Editing a minibinder against a MarR-type helix-turn-helix protein

The target is an HTH marR-type domain-containing protein from Actinomycetes: MARAKKQDAAPADDSLWLSATEKEAWTGLVSLILLMPGRLEAPLRKVDLTLFEYLTLSHISEAEGRQLRMSELAYLTNGSLSRLSNVVKRFEQRDWVVRFPDPTDGRYTIAALTDVGYRLVVDAAPIHVQAVRDFVLDPLSATDQQALARIAAKLKIRPSDLT

The starting binder has 85 residues: SQEEENLRIYVELFGISLQLVAQGEQAEARLRAAGDDAFGQEISEVVDEAFDAQARFSADYGDPKLRANFIRVLKKLAKLIKKSQ

Folding the sequences together gives this model.
Amino acid sequence: MARAKKQDAAPADDSLWLSATEKEAWTGLVSLILLMPGRLEAPLRKVDLTLFEYLTLSHISEAEGRQLRMSELAYLTNGSLSRLSNVVKRFEQRDWVVRFPDPTDGRYTIAALTDVGYRLVVDAAPIHVQAVRDFVLDPLSATDQQALARIAAKLKIRPSDLT
Amino acid sequence: SQEEENLRIYVELFGISLQLVAQGEQAEARLRAAGDDAFGQEISEVVDEAFDAQARFSADYGDPKLRANFIRVLKKLAKLIKKSQ
Repeated sequence: MARAKKQDAAPADDSLWLSATEKEAWTGLVSLILLMPGRLEAPLRKVDLTLFEYLTLSHISEAEGRQLRMSELAYLTNGSLSRLSNVVKRFEQRDWVVRFPDPTDGRYTIAALTDVGYRLVVDAAPIHVQAVRDFVLDPLSATDQQALARIAAKLKIRPSDLT
Repeated sequence: SQEEENLRIYVELFGISLQLVAQGEQAEARLRAAGDDAFGQEISEVVDEAFDAQARFSADYGDPKLRANFIRVLKKLAKLIKKSQ
């Protein structure tokens, strides 16, 4: 099916097509999904981090004791445990993170920031915050920001949330 | 326009990548359950490579080098998935 500009949509039952307002909302959301991650990641490349890597480290840094179970971290980052494990393995090679069995339940693995990893997050955080301001928050009024938070909460559904 | 065509190509490749990542994760799970952890790990590393290539390409979807690298990684993933079947 063509994704290029169309003269008119194929003749079809109008009840199957999005209204003008619905199409505008959907295409806007799709544009954000496709383009926003790259915009947010570009400044982080200056400190040699992907967006996923930064968010992973940031979540650990904000947790009590600067450590989290790998399963909790996967949930917070919306990544698979396998993807997260590969990322954390690279962090271990850089001495940013260490992993060890949870002393309260050895079935679980803890990922913890080192002092080096924490300093990296502290250095990277202002870069990320500035990108969030530049691309997301500063273009929005206070009312828009509240609406965005409400809309985002309504649209957030994860497979784990359905069970 | 060239910009419109570049975005169209990015959108199509992104959709392909979602399908291949899902298939790769399923193949990894299957292989590990069968005791082939080494092949499962190999697939998981290429899945991670695909996420990284997608993120780089999304930052500048008009860059032909980033597009070519993304396509290369997706082909690599598809080959491993087929080998796993």

The site is mostly helical. It runs from the target's nonpolar Leu34 and Leu35, past Gly38, Glu41, Arg45 and the loop residue Thr50, to a polar, positively charged stretch containing Ser82, Arg83, Asn86 and Arg90. The binder faces it with helices 1 and 2. All structures and outcomes here are predictions from a model, unverified by experiment. Each mutant is compared with the parent sequence, meaning the best design so far.

Binder Asp48, in helix 2, rests against target Asn86 and forms a salt bridge with Arg90. If D48N were the only difference from the parent sequence, would binding remain the same?

Prediction: No, it is expected to decrease, and the edit is dropped. The model finds no reliable placement for this mutant. Asparagine is about the size of aspartate but neutral, which suggests that the charge facing Arg90 matters.

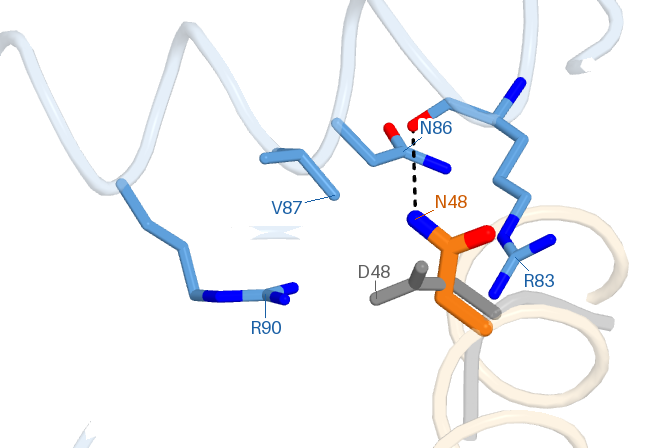
D48N, with the old side chain in gray, the new one in orange, and target Arg83, Asn86, Val87 and Arg90 in blue. Each close-up shows one of several predicted models, with close polar atoms joined by dashes; some don't hold up in repeat predictions, and the text doesn't count them.

Binder Arg56, in helix 2, lies close to another positive residue, target Arg45. Would R56Y make the binder hold the target any differently?

Prediction: Yes, far more strongly in the model, so this mutant becomes the parent sequence. Tyr56 lies against target Arg45 and Thr50, probably replacing repulsion with useful packing. Elsewhere, binder Ala55 reaches Thr50, and binder Asp52 gains a salt bridge to target Arg90 while nearing the like charge of Glu53. Binder Ala59 loses its contact with target Gly38.

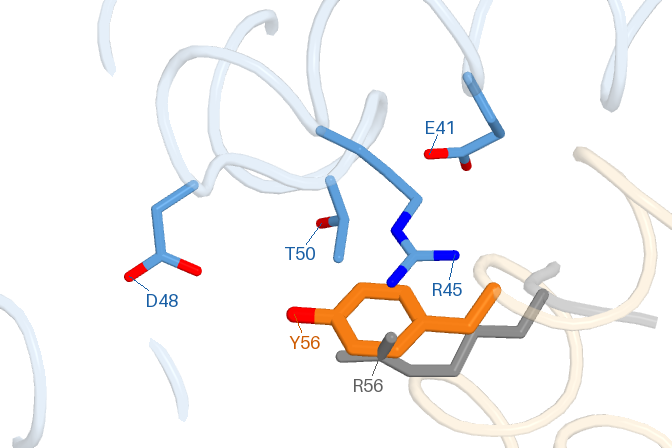
R56Y beside target Glu41, Arg45, Asp48 and Thr50.

Binder Phe51, in helix 2, leans on target Arg83. Is F51Q worth making?

Prediction: Probably not; binding is predicted to fall sharply, and Phe51 stays. No dependable complex emerges. A flat aromatic ring likely gives the arginine a packing surface that flexible, polar glutamine cannot.

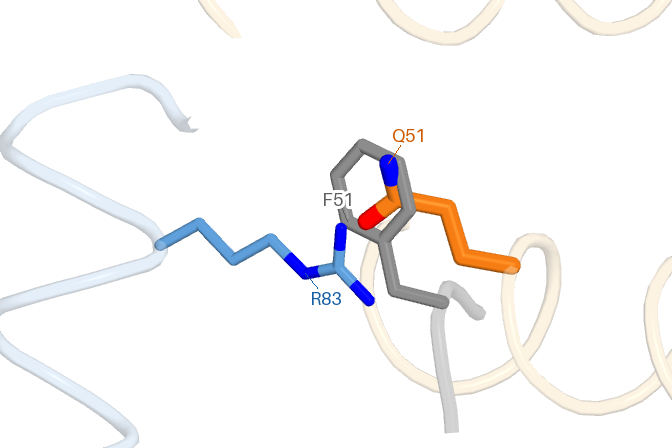
F51Q beside target Arg83.

In helix 1, binder Val11 touches target Leu34, while binder Ser17 has no consistent target contact. If V11I+S17H were the only change, would binding remain the same?

Prediction: No, it is computed to increase, and both edits are carried forward. Ile11 still meets Leu34, His17 finds no regular partner, and binder Tyr56 gains a hydrogen bond to the target's Asp48. The larger isoleucine may fit the leucine better, but neither edit is tested alone, so neither can take the credit.

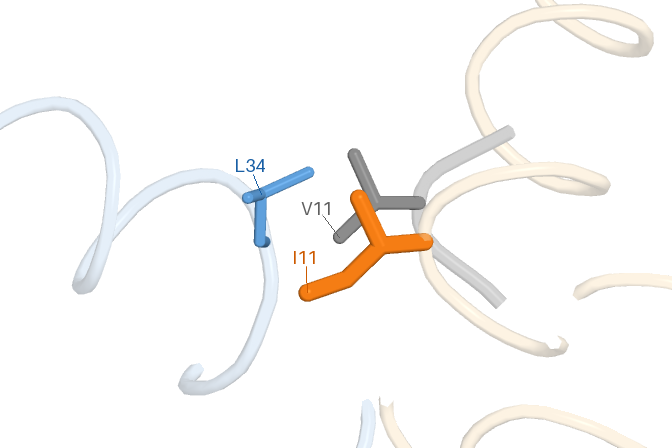
V11I beside target Leu34.

Binder Ala55, in helix 2, sits against target Glu41 and Thr50. Would the A55R mutant bind any differently from the parent sequence?

Prediction: Yes, it is expected to bind far more weakly, and Ala55 stays. The model cannot settle on a bound arrangement. Arginine could in principle pair with Glu41, but there is probably too little room here for so long a side chain.

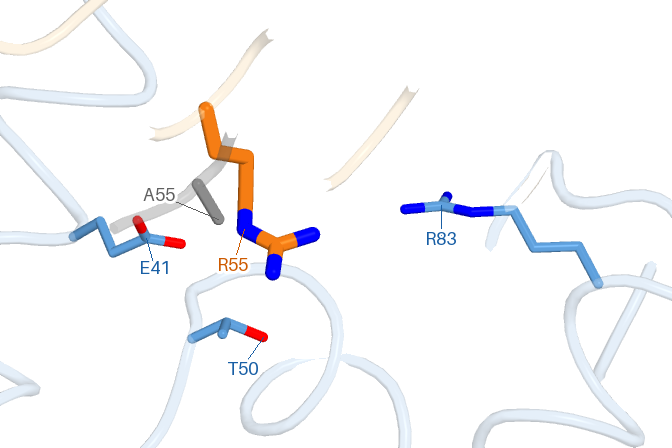
A55R with target Glu41, Thr50 and Arg83.

Binder Tyr10, in helix 1, hydrogen-bonds to the backbone of target Leu34. Is Y10M worthwhile?

Prediction: Probably not; a large loss of binding is predicted, and the edit is discarded. The mutant's position on the target is uncertain. Methionine has neither the ring nor the hydroxyl of tyrosine, and either loss could contribute.

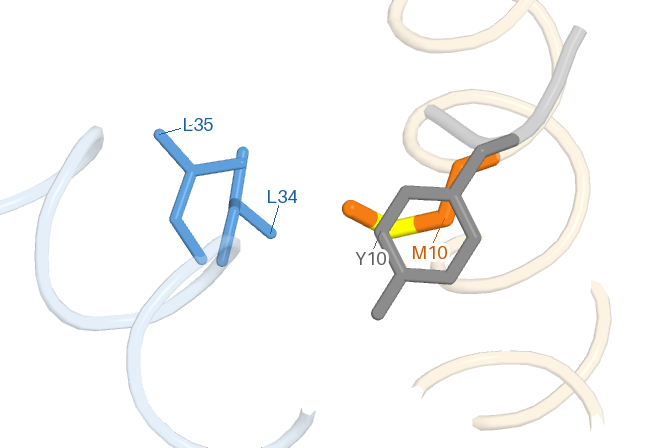
Y10M near target Leu34 and Leu35.

Binder Asp48 contacts target Asn86 and Arg90, and binder Ala55 contacts target Glu41 and Thr50. With D48Y+A55Y as the only change, would binding stay the same?

Prediction: No, it drops steeply in the model, and neither edit is kept. There is no trustworthy structure to inspect. Removing the charge needed for the salt bridge and crowding position 55 are both plausible causes, in line with the earlier single edits.

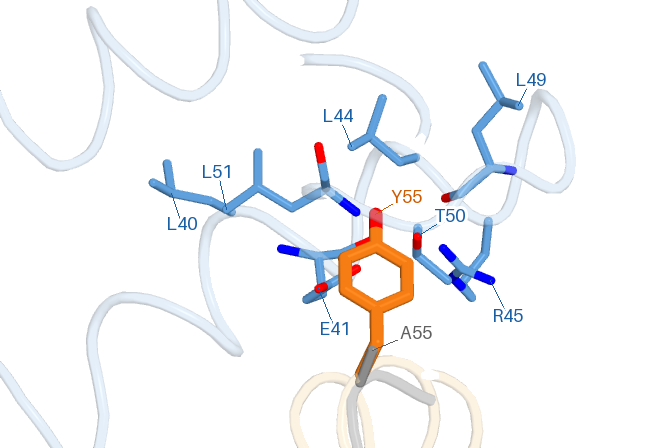
A55Y overlaid on the parent's pose, with target Leu40, Glu41, Leu44, Arg45, Leu49, Thr50 and Leu51.

In helix 2, binder Phe51 rests on target Arg83, and binder Ser58 only grazes target Pro37, Gly38 and Glu41. Would F51Y+S58A alter how well the binder binds?

Prediction: Yes, modelled binding is far weaker, and the parent sequence stands. Tyr51 still rests on Arg83, and Ala58 brushes Gly38. Such similar contacts do not explain the loss, which could come from either edit or both.

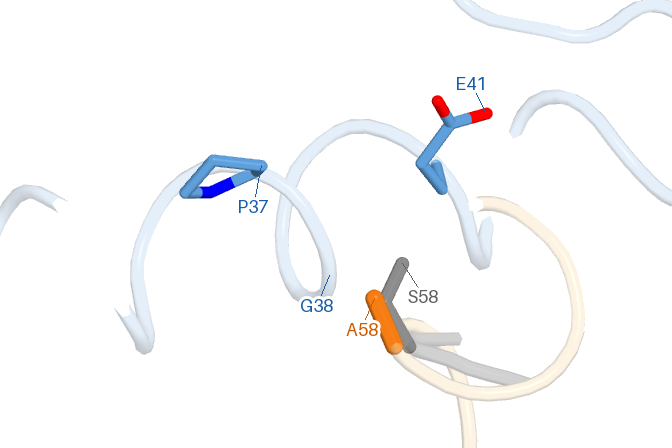
S58A near target Pro37, Gly38 and Glu41.

Binder Leu7, in helix 1, makes only faint contact with target Leu35. Is L7V worth making?

Prediction: Not for binding; essentially no change is expected, and Leu7 stays. Val7 makes firmer contact with Leu35, which suggests that this contact contributes little.

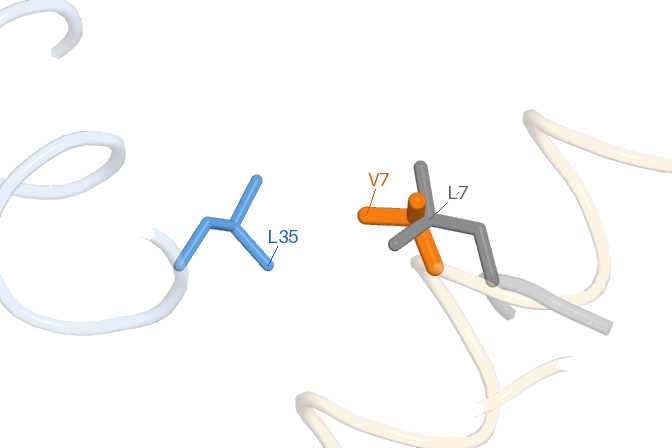
L7V beside target Leu35.

L7I replaces the same binder leucine, at the fringe of target Leu35. If this were the only difference, would binding remain the same?

Prediction: Yes, it is predicted to stay about the same, and the edit is not adopted. Ile7 also just skims Leu35. Two hydrogen bonds disappear, from binder Tyr10 to target Leu34 and from binder Tyr56 to target Asp48, so neither seems decisive in this mutant.

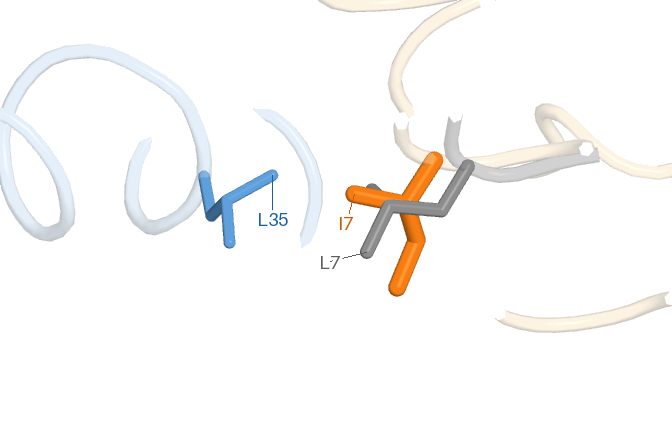
L7I beside target Leu35.

In helix 2, binder Glu45 lightly touches target Asn86, while binder Asp48 meets Asn86 and pairs with target Arg90. Would the E45S+D48K mutant bind any differently?

Prediction: Yes, far more weakly according to the model, which gives no convincing complex. Both edits are dropped. Lysine probably repels Arg90 where aspartate attracts it, though removing the negative charge of Glu45 may also count.

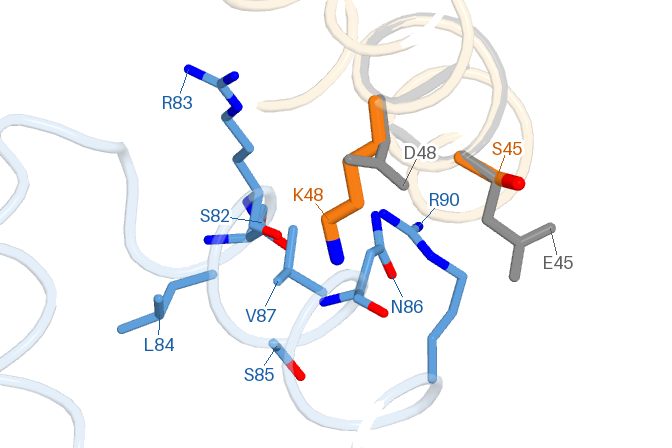
E45S+D48K overlaid on the parent's pose, with target Ser82, Arg83, Leu84, Ser85, Asn86, Val87 and Arg90.

Binder Phe51 still lies against target Arg83 now that the parent sequence includes V11I+S17H. Is F51Q worthwhile in this setting?

Prediction: Probably not; predicted binding again falls sharply, with no reliable placement, and Phe51 stays. The helix 1 edits apparently cannot make up for losing the ring.

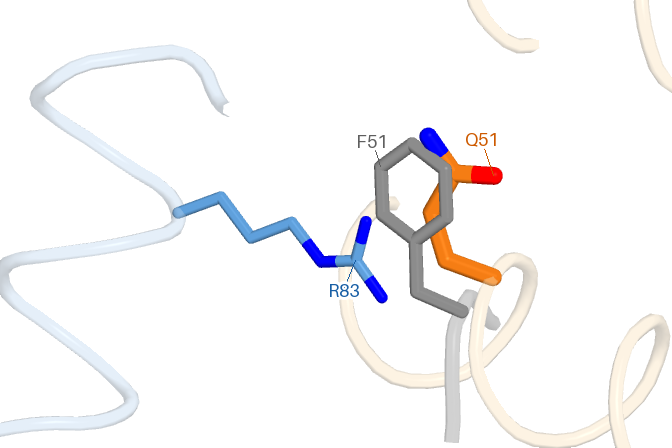
F51Q with target Arg83.

Binder Tyr10 has its hydrogen bond to the backbone of target Leu34. If Y10F were the only edit, would binding remain the same?

Prediction: No, a large decrease is computed, and Tyr10 stays. Phe10 nestles against target Leu34 and Leu35 but has no hydroxyl to form the bond. Binder Tyr56 also loses its bond to target Asp48, and binder Ala59 its contact with target Glu41. Together with Y10M, this suggests that the hydroxyl helps seat the binder. However, L7I loses both hydrogen bonds at no clear cost, so they cannot be the whole explanation.

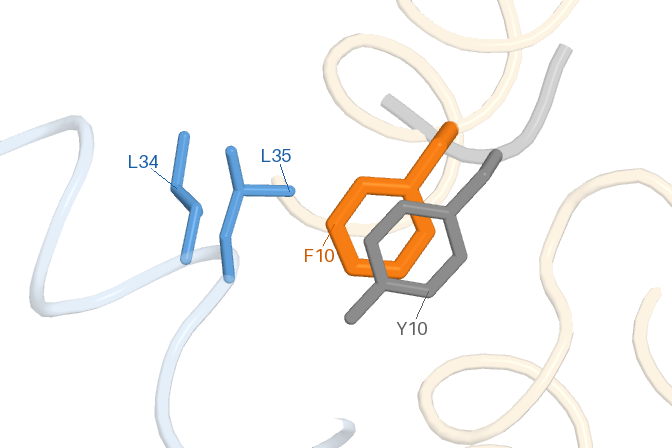
Y10F near target Leu34 and Leu35.

Binder Ala55 presents its methyl group to target Glu41 and Thr50. Would A55E make any difference to binding?

Prediction: Yes, binding is expected to be far weaker, and the edit is rejected. The bound arrangement is uncertain. Glutamate may repel Glu41, but since positive arginine also fares badly here, size is the likelier shared cause.

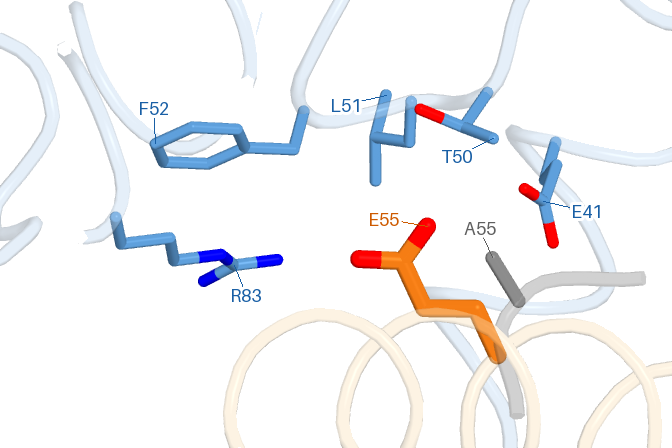
A55E with target Glu41, Thr50, Leu51, Phe52 and Arg83.

Binder Ser44, in helix 2, hydrogen-bonds to target Asn86 through both its backbone and its side chain. Is S44A worth making?

Prediction: Probably not; binding is predicted to fall a long way, so Ser44 stays. Ala44 only brushes target Ser82 and Asn86, and the hydrogen bonds are gone. The serine hydroxyl may hold Asn86 where the backbone can bond to it too.

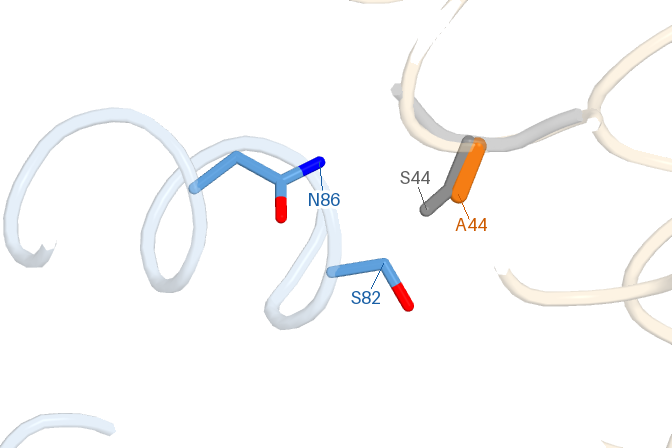
S44A near target Ser82 and Asn86.

In helix 2, binder Glu45 grazes target Asn86, and binder Ala59 fits against target Glu41 and Ala42. With E45H+A59K as the only change, would binding stay the same?

Prediction: No, the model shows a large decrease and no settled complex, and neither edit is kept. Lysine may be too bulky for the alanine's place and may be repelled by target Arg45, but its effect cannot be separated from that of E45H.

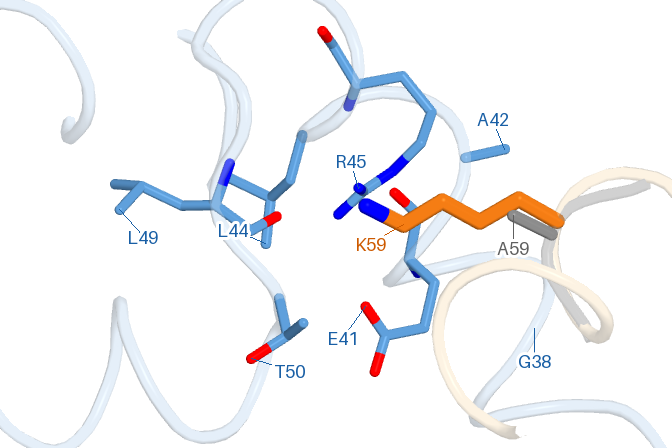
A59K overlaid on the parent's pose, with target Gly38, Glu41, Ala42, Leu44, Arg45, Leu49 and Thr50.

Binder Phe14, in helix 1, lies against target Leu34. Would the F14N mutant bind any differently from the parent sequence?

Prediction: Yes, it is predicted to bind more strongly, and it becomes the parent sequence. Asn14 has no lasting contact with the target, so the contacts do not explain the gain. Possibly the bulky ring hinders the fit of its neighbours.

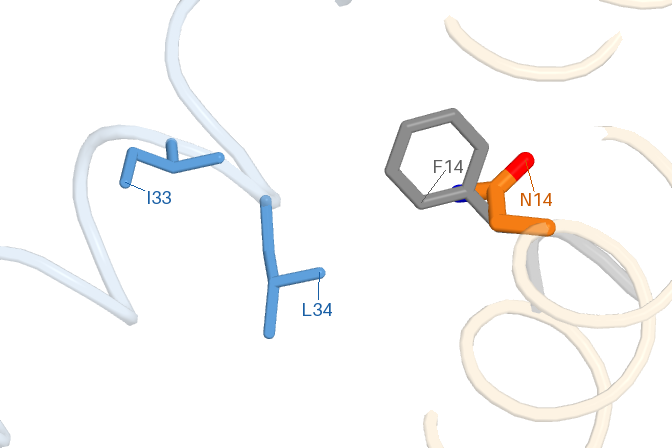
F14N near target Ile33 and Leu34.

Binder Tyr10 now touches target Leu35 as well as bonding to the Leu34 backbone, and binder Asp48 still engages target Asn86 and Arg90. Is Y10R+D48E worthwhile?

Prediction: Probably not; a steep fall in binding is expected, and both edits are discarded. The model cannot place the mutant with confidence. Losing tyrosine may be enough, as in the other mutants at position 10, so whether the longer glutamate could stand in for Asp48 remains open.

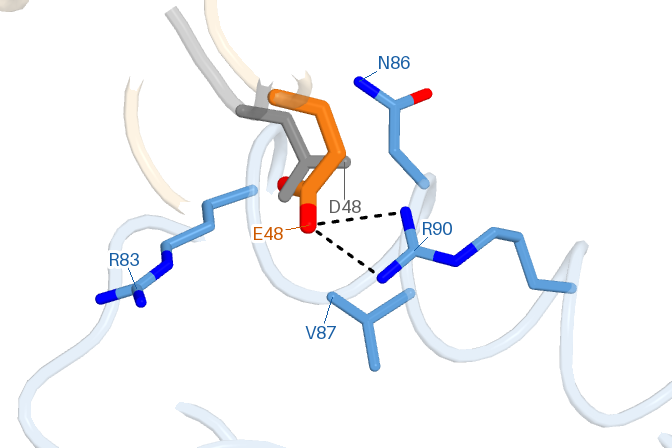
D48E with target Arg83, Asn86, Val87 and Arg90.

The best design overall carries V11I+F14N+S17H+R56Y. Its interface is modelled with confidence, and it is predicted to bind far better than the starting binder.

Its sequence is: SQEEENLRIYIELNGIHLQLVAQGEQAEARLRAAGDDAFGQEISEVVDEAFDAQAYFSADYGDPKLRANFIRVLKKLAKLIKKSQ

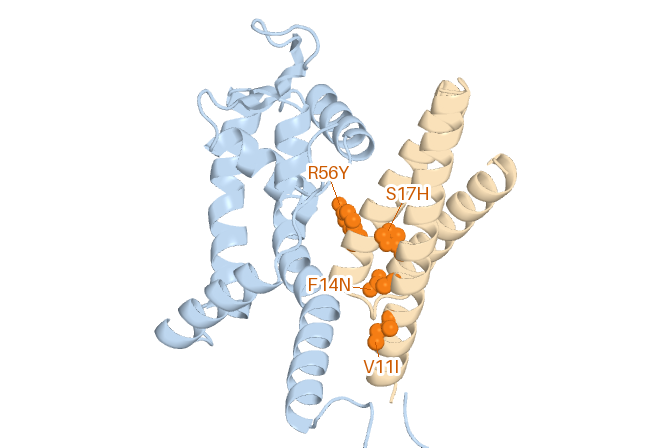
The whole final complex, with the target in pale blue, the binder in pale orange, and side chains that differ from the start as orange spheres.

Against the target's positive, polar stretch, the predictions favor a binder with a small hydroxyl side chain at position 44 for Asn86, a negative aspartate at 48 for Arg90, and a phenylalanine ring at 51 for Arg83. Binder Glu28 and Gln41 add hydrogen bonds to target Ser82 and Asn86, though no mutant tests them. Further along helix 2, the model favors a neutral tyrosine at 56 against target Arg45 and Thr50, with a small alanine at 55 and, less certainly, at 59.

Near target Leu34 and Leu35, the predictions favor binder tyrosine at 10 and asparagine over phenylalanine at 14. Nonpolar Ile11 is supported only together with His17, while position 7 accepts leucine, valine or isoleucine about equally. The predictions argue against putting positive charge beside the target's arginines, enlarging the closely fitted alanines, or removing the hydroxyl of binder Tyr10 or Ser44.